Side-chain swaps in a minibinder against Desulfurella FliH

The site on the flagellar assembly protein FliH posed a problem of mixed chemistry. Its helices presented a long stretch of isoleucine, leucine and valine, interspersed with glutamates and lysines. A binder had to cover the nonpolar surface while accommodating charges of both signs.

Target sequence: MKNPPIEEFLLEEFEISQQITQQTQPEKEQTKEPGKALPNIDEIYQKAFNEGYEKGKNESALDYEQKLSSLKNQYEAKLLNSNAELKQSIQSIDTKFSEMKEAIKNIENDIVNIAIEISQKIIEKEIQNPETLKNLIKKTLSFAKSDKVKLKLNAKQAKLIEGEFENIEIIGDPALEMGTIIIEEDSNIIDASINTKLEELKRSLINES

Starting binder: SNEEREEDLLILEILIKILEKLIKVLEKIIASGKIKDKEFKKRLKRILKISKILLIVVKNVYDLVKKAFDNN

Predicted complex (target, then binder):
Amino acid sequence: MKNPPIEEFLLEEFEISQQITQQTQPEKEQTKEPGKALPNIDEIYQKAFNEGYEKGKNESALDYEQKLSSLKNQYEAKLLNSNAELKQSIQSIDTKFSEMKEAIKNIENDIVNIAIEISQKIIEKEIQNPETLKNLIKKTLSFAKSDKVKLKLNAKQAKLIEGEFENIEIIGDPALEMGTIIIEEDSNIIDASINTKLEELKRSLINES
Amino acid sequence: SNEEREEDLLILEILIKILEKLIKVLEKIIASGKIKDKEFKKRLKRILKISKILLIVVKNVYDLVKKAFDNN
């Protein structure tokens, strides 16, 4: 079965909380100018000409204004619709991003729980194996600063490693839980129980959110 | 038993691979510079940091179990 490139698609660029708003308005134009006065018959003709000119000019200006107003209204309606569509798209992106943020928060907790709990379950099972217990104790002792240490374990686990470590006092205590590893050096007591440390790490990583 | 140990190692290997892939993807996203939301970018960086810590932990567990297996 082929793997889809969904990871690449889901990880593609996106932006939230940004809105684009633009407003554009058209311009108006104006014209002018009358003619001159003349003698009797010329005055009558000139008056008639000026009246005809002004009437034609006013009718043209009104028609032009009506056409500009109509075009402006069409343009404004087109802009409003485009802005509404863009707004809807932005809101859809914001909704999906909010869903992704919530999913991401769940992933933080889930990955911590899965990784730590799986590790804890495997360790709890494997520490009953003498070789695994020896390897864990060797690693733990490498952090000790002193040559003289006491190693405290559950009594059954102490038996599993009996005779395996020189220069170390091994104390088996039936009151200690299986998997407890305590190192005592002079004035220091170190709890090196790996499941305890894993649980502390789990709580630390989950509580930070 | 050897069969249980092999199964445990397989589970740990799968978890390591998942963490390694998650780290790679997060590094790629963060390095792209395409995440503009500062709070979301910060959360992705936190998940990256957590994943790297978990990878170290799981690898240490794997090595512990692997050593016991190889000594058989």

All structures were computed, and each effect reported here came from a prediction of the interface rather than from a measurement. The binder had 72 residues, with two helices facing the site; below, residues numbered 97 or higher belong to the target and all others to the binder. Each candidate was made from the best design so far, called the baseline, and compared with it.

Candidate 1. For the E4D+L19E variant, predicted binding deteriorated sharply. In the first helix, Glu4 had only grazed target Lys125 and Glu126, whereas Leu19 had rested against Ile111. The variant could not be placed reliably, so its contacts were unknown. A carboxylate facing isoleucine was a plausible cause, although the two swaps were not separated.

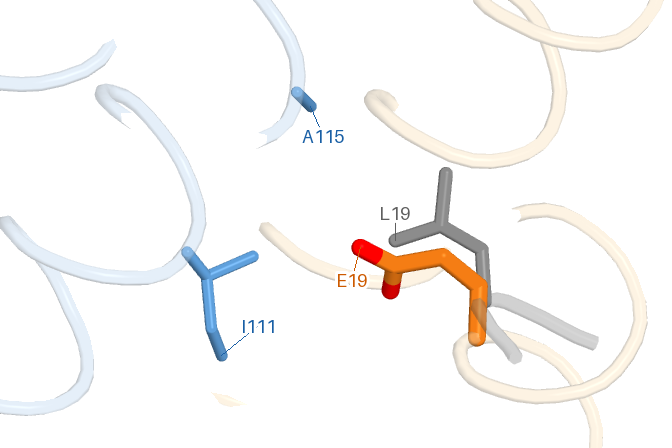
L19E beside target Ile111 and Ala115, with the old side chain in gray, the new one in orange and target residues in blue. Only one of the repeated predictions is pictured each time, with dashes for its possible hydrogen bonds; only those that persist from model to model count as bonds in the text.

Candidate 2. With R5I, the modelled interaction was reinforced. Arg5, near the start of the first helix, had formed a salt bridge with target Glu126, while Ile5 only brushed Glu126 and Asn129. Elsewhere, Ile11 settled against target Ile122 and Arg46 lost its salt bridge to Glu208. The new side chain's slight contacts did not explain the gain. R5I entered the baseline.

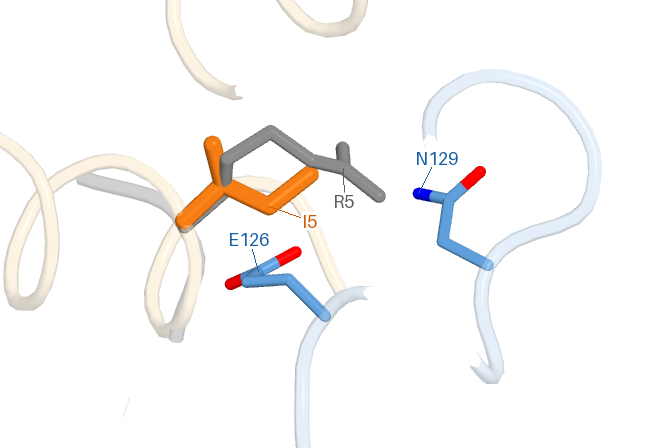
R5I with target Glu126 and Asn129.

Candidate 3. Binding of F40I+L48K was predicted to be stronger than that of the baseline. In the second helix, Phe40 had lain against target Lys101 and Ile104; Ile40 kept both and also reached Phe97. Neither leucine nor lysine at position 48 touched the target consistently. Arg46 regained its bridge to Glu208, and Asp37 lost one to Lys101. The branched isoleucine may have fitted this patch better, but its effect was not isolated. Both swaps were kept.

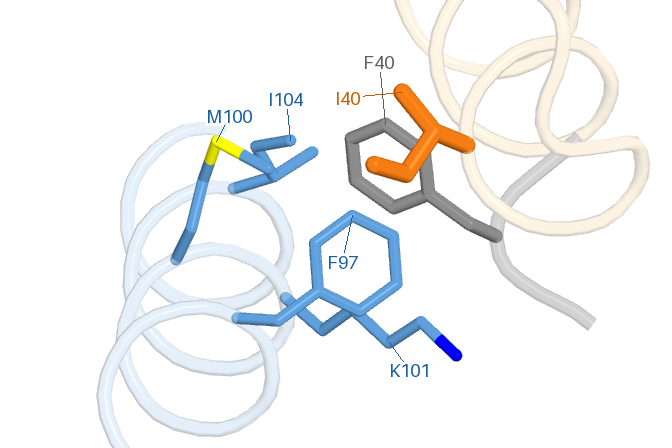
F40I with target Phe97, Met100, Lys101 and Ile104.

Candidate 4. The computed verdict on I11W+V61N was a large loss in affinity. Ile11 in the first helix and Val61 in the second had covered the adjacent target residues Ile122 and Ile123, respectively. No dependable binding mode emerged for the variant. Tryptophan may have been too bulky, asparagine too polar for an isoleucine partner, or both.

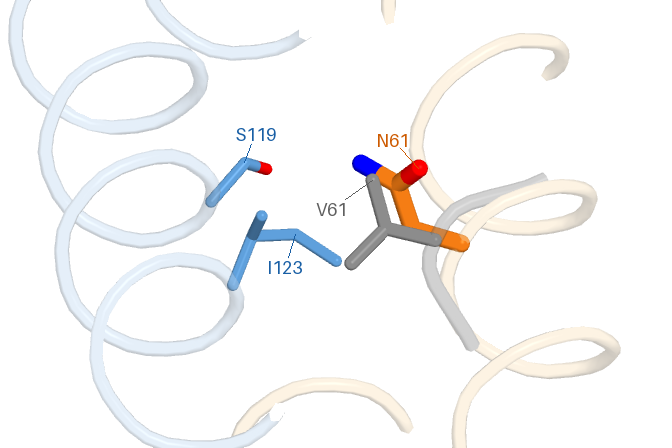
V61N near target Ser119 and Ile123, with the variant laid onto the earlier design's pose.

Candidate 5. For D8L+A68D, predicted binding fell steeply. Asp8 had leaned on target Ile122 and paired with Lys125, despite the like charge of nearby Glu126. Ala68, near the end of the second helix, had sat against Glu131 and Thr132. The variant's placement was too uncertain to show new contacts. It had given up an ion pair and added an acid in an already acidic region, and either could have mattered.

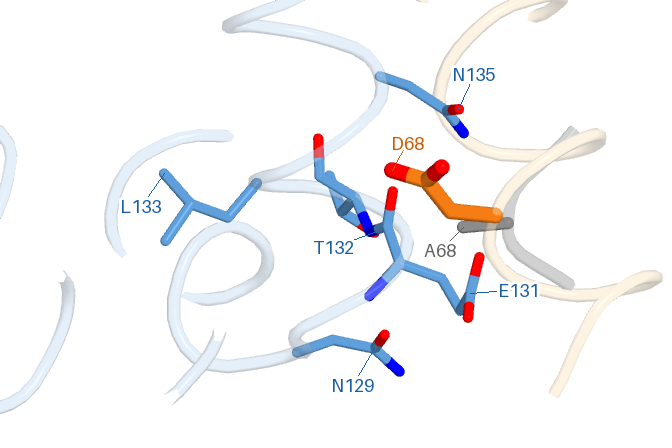
A68D near target Asn129, Glu131, Thr132 and Asn135, with the variant laid onto the earlier design's pose.

Candidate 6. The reversal I5R undermined the modelled interaction. Arginine replaced isoleucine's glancing contacts with the original salt bridge to target Glu126. Asp37 also recovered its bridge to Lys101, while Asn60 lost a hydrogen bond to Lys139. Together with candidate 2, this showed that isoleucine was favored over arginine in two backgrounds, and that an added ion pair did not guarantee a better prediction.

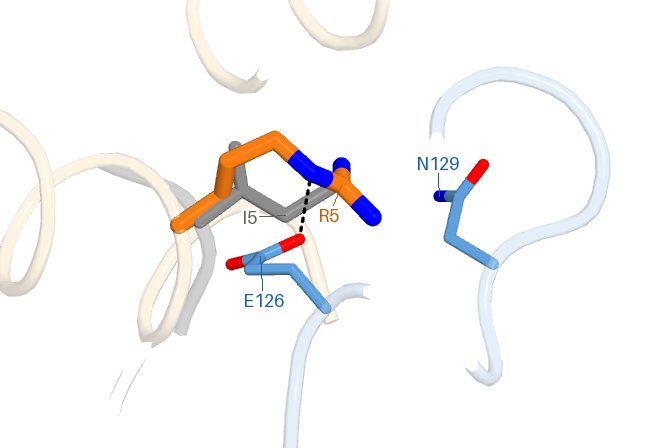
I5R with target Glu126 and Asn129.

Candidate 7. Predicted binding of I5V+D37S was on par with that of the baseline. Val5 still skimmed target Glu126 but no longer reached Asn129. In the loop before the second helix, Ser37 lay against Phe97 as Asp37 had. The aspartate had no salt bridge in this baseline, so removing its charge presumably cost little. Neither swap was retained.

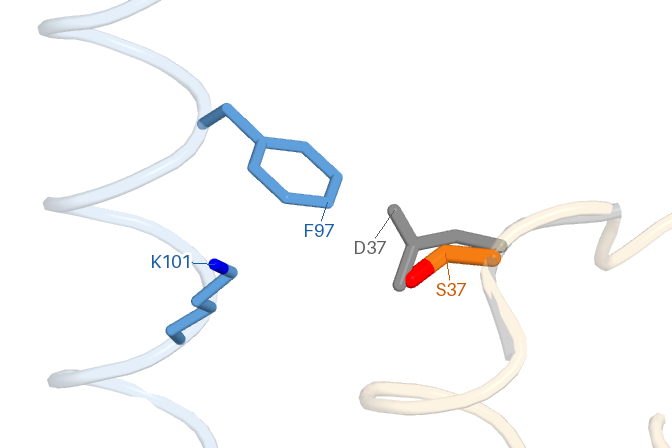
D37S with target Phe97 and Lys101.

Candidate 8. For I40R+L54M, the prediction was a large drop in affinity. Arg40 kept only target Phe97, losing Lys101 and Ile104, and Asp37 left Phe97. In the middle of the second helix, Met54 preserved leucine's contacts with Ile111, Val112, Ala115 and Ile116 while exchanging Leu205 for Leu201. Ile47 picked up Ile104. A positive charge on a largely nonpolar patch beside Lys101 seemed the likelier culprit, but methionine could not be cleared.

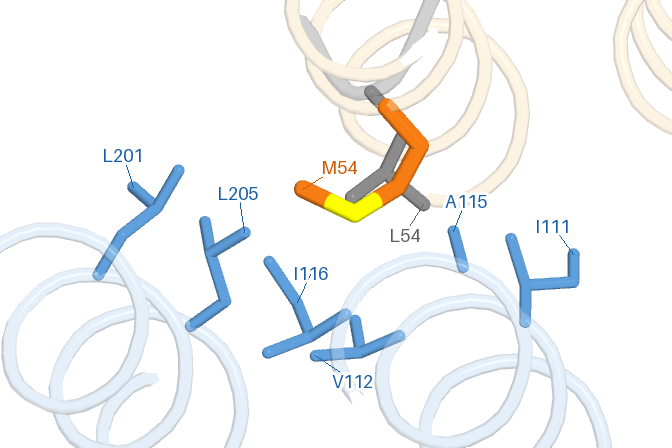
L54M among target Ile111, Val112, Ala115, Ile116, Leu201 and Leu205, with the old binder laid onto the new pose.

Candidate 9. For the A68Y variant, expected binding deteriorated severely. Alanine's methyl group had nestled against target Glu131 and Thr132, and with tyrosine in its place the binder found no credible position on the target. This single swap suggested that the helices approached too closely here to admit an aromatic ring.

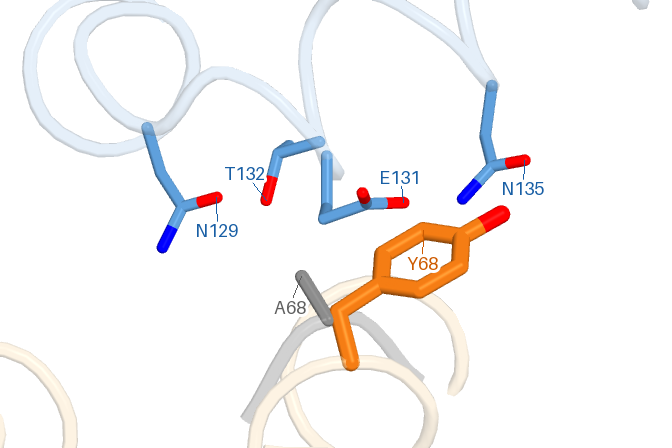
A68Y near target Asn129, Glu131, Thr132 and Asn135.

Candidate 10. R46S+K67Q weakened the modelled interaction. In the second helix, Arg46 had bridged target Glu108 and Glu208 and donated a hydrogen bond to the backbone of Leu205. The short serine managed only a hydrogen bond to Glu108. Gln67 scarcely reached Asn135, on which Lys67 had rested. New salt bridges, from Lys49 to Glu208 and from Asp37 to Lys101, evidently did not compensate. Loss of the arginine network was a reasonable explanation, though it was not tested alone.

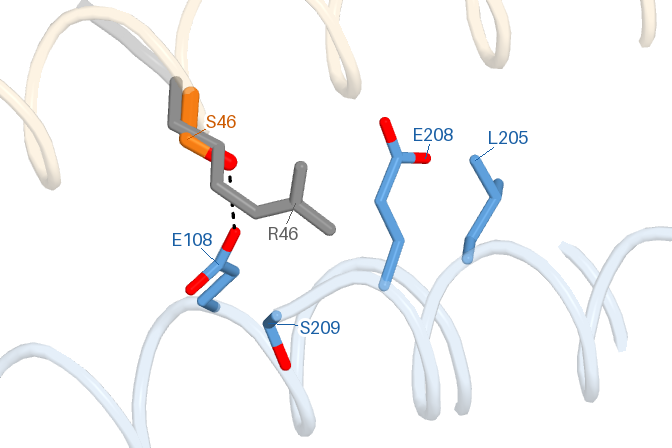
R46S with target Glu108, Leu205, Glu208 and Ser209.

Candidate 11. With A68D alone, predicted binding was far weaker than that of the baseline. Asp68 kept alanine's contacts with target Glu131 and Thr132 and added hydrogen bonds to the side chain and backbone of Thr132, but its charge lay close to Glu126. Leu54 lost Leu205 and Asn60 lost its bond to Lys139, while Asp37 paired with Lys101. Since neutral tyrosine had also fared badly, crowding probably contributed along with repulsion. This swap could have accounted for candidate 5 by itself.

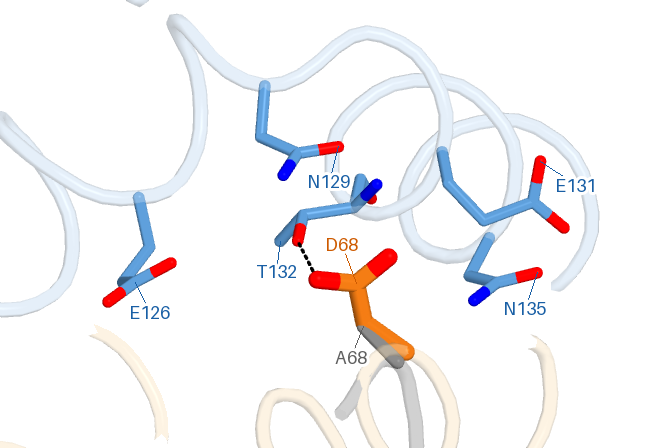
A68D with target Glu126, Asn129, Glu131, Thr132 and Asn135.

Candidate 12. The computed result for I47L was a gain in affinity. In the second helix, Ile47 had touched only target Glu108, whereas Leu47 reached Ile107 as well. Leu44 came to rest on Ile104, although Leu22 lost Ile111. Moving the branch point one carbon outward apparently let a side chain of the same size cover more nonpolar surface. I47L joined the baseline.

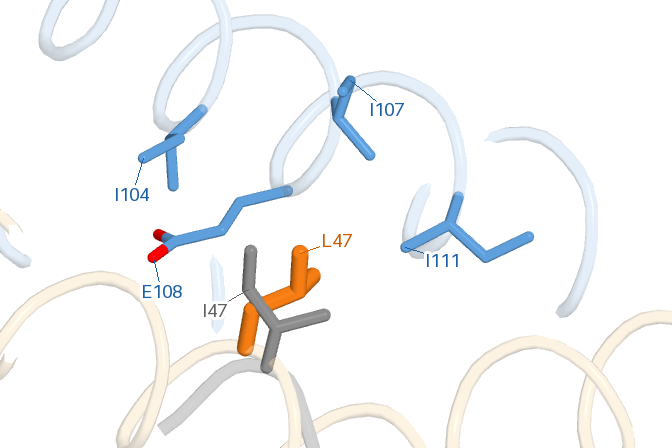
I47L with target Ile104, Ile107, Glu108 and Ile111.

Candidate 13. For I5H+D8I, predicted binding declined drastically. Ile5 had been marginal to the interface, but Asp8 had contacted target Ile122 and Glu126 and formed the salt bridge to Lys125. The model offered no trustworthy arrangement for the variant. Loss of that bridge was a possible cause, but Asp8 had again been replaced alongside another residue, so its importance remained unproven.

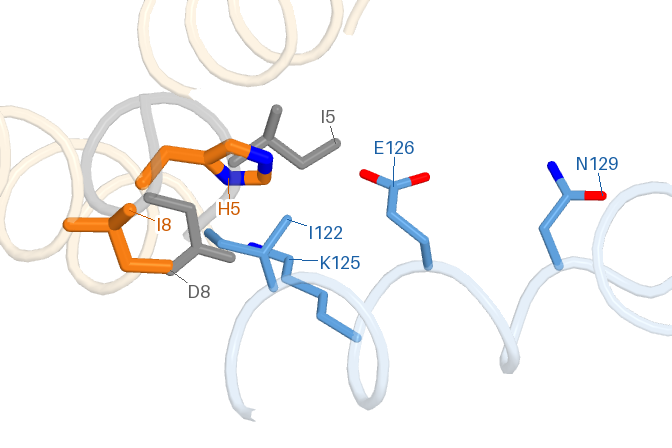
D8I and I5H near target Ile122, Lys125, Glu126 and Asn129.

Candidate 14. With L44A+L47A, the modelled interaction was undermined. Ala44 hardly reached target Ile104, which Leu44 had covered. Ala47 lost Ile107, though it stayed against Glu108 and formed a backbone hydrogen bond to it. Leu22 gained contacts with Ile107 and Ile111 without offsetting the loss. The pair of leucines appeared to supply nonpolar coverage that methyl groups could not.

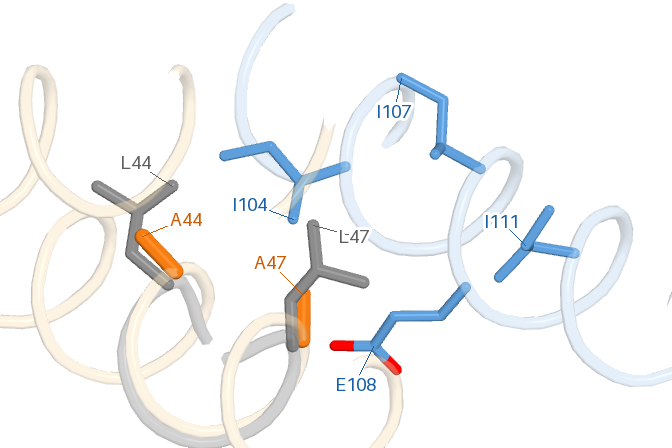
L47A and L44A with target Ile104, Ile107, Glu108 and Ile111.

Candidate 15. Predicted binding of I50V matched that of the baseline. Valine, one carbon smaller, kept isoleucine's contacts with target Glu108 and Leu205, which probably explained the tolerance. Arg43 shifted from Ile104 and its Glu108 salt bridge to Lys101, hydrogen bonding to that residue's backbone. The baseline kept Ile50.

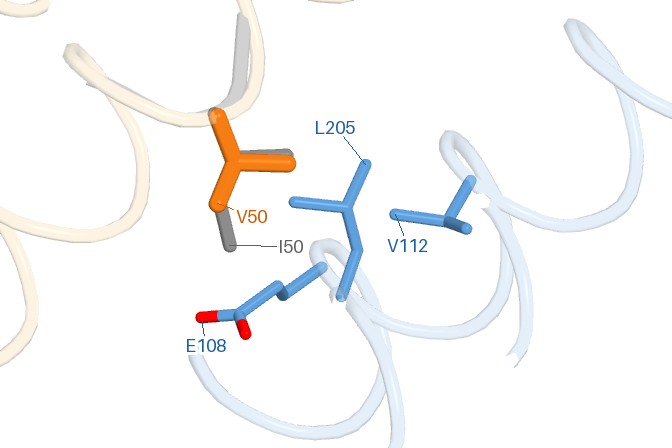
I50V with target Glu108, Val112 and Leu205.

Candidate 16. For R43E, the model indicated no real difference in affinity. In the second helix, Glu43 lay against target Ile104 as arginine had, but the salt bridge to Glu108 gave way to a like-charge approach. As in candidate 15, this bridge appeared dispensable, perhaps because a flexible side chain could keep its charge hydrated. The swap was not adopted.

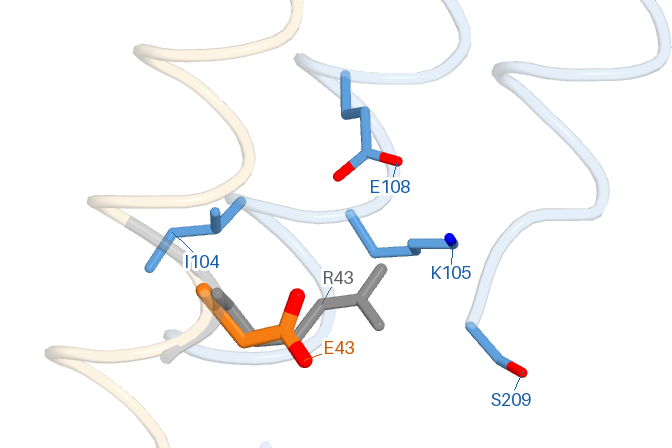
R43E with target Ile104, Lys105, Glu108 and Ser209.

The best design was candidate 12, carrying R5I+F40I+I47L+L48K. It had a confidently modelled interface and was predicted to bind far better than the starting binder.

Final binder: SNEEIEEDLLILEILIKILEKLIKVLEKIIASGKIKDKEIKKRLKRLKKISKILLIVVKNVYDLVKKAFDNN

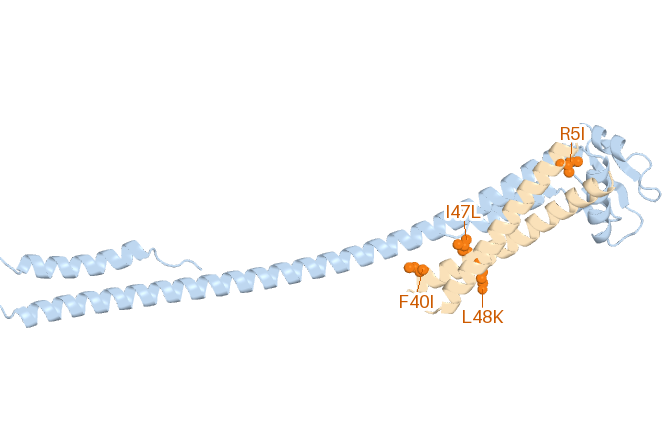
The final complex, with the target in pale blue, the binder in pale orange and side chains that differ from the start as orange spheres.

Overall, the predictions favored aliphatic side chains along the target's nonpolar stretch. Ile40 covered Phe97, Met100 and Lys101; Leu44 and Leu47 covered Ile104 and Ile107; and Leu54 spanned Ile111, Val112, Ala115 and Ile116. Leu19 met Ile111, while Ile11 and Val61 met Ile122 and Ile123. Leu12, Leu15, Ile53 and Leu64 extended this surface but were never varied. The clearest single-swap preferences were leucine over isoleucine at position 47, isoleucine over arginine at 5, and a small, uncharged alanine at 68.

Among the charges, the predictions supported keeping Arg46 between target Glu108 and Glu208, and Asp8 beside Lys125, although both inferences rested on double swaps. Position 43 tolerated charge reversal, and position 50 accepted valine. The models most clearly disfavored a bulky or acidic residue at 68. Paired swaps also argued against charged or polar groups at 19, 40 and 61, tryptophan at 11, and shortening both leucines at 44 and 47.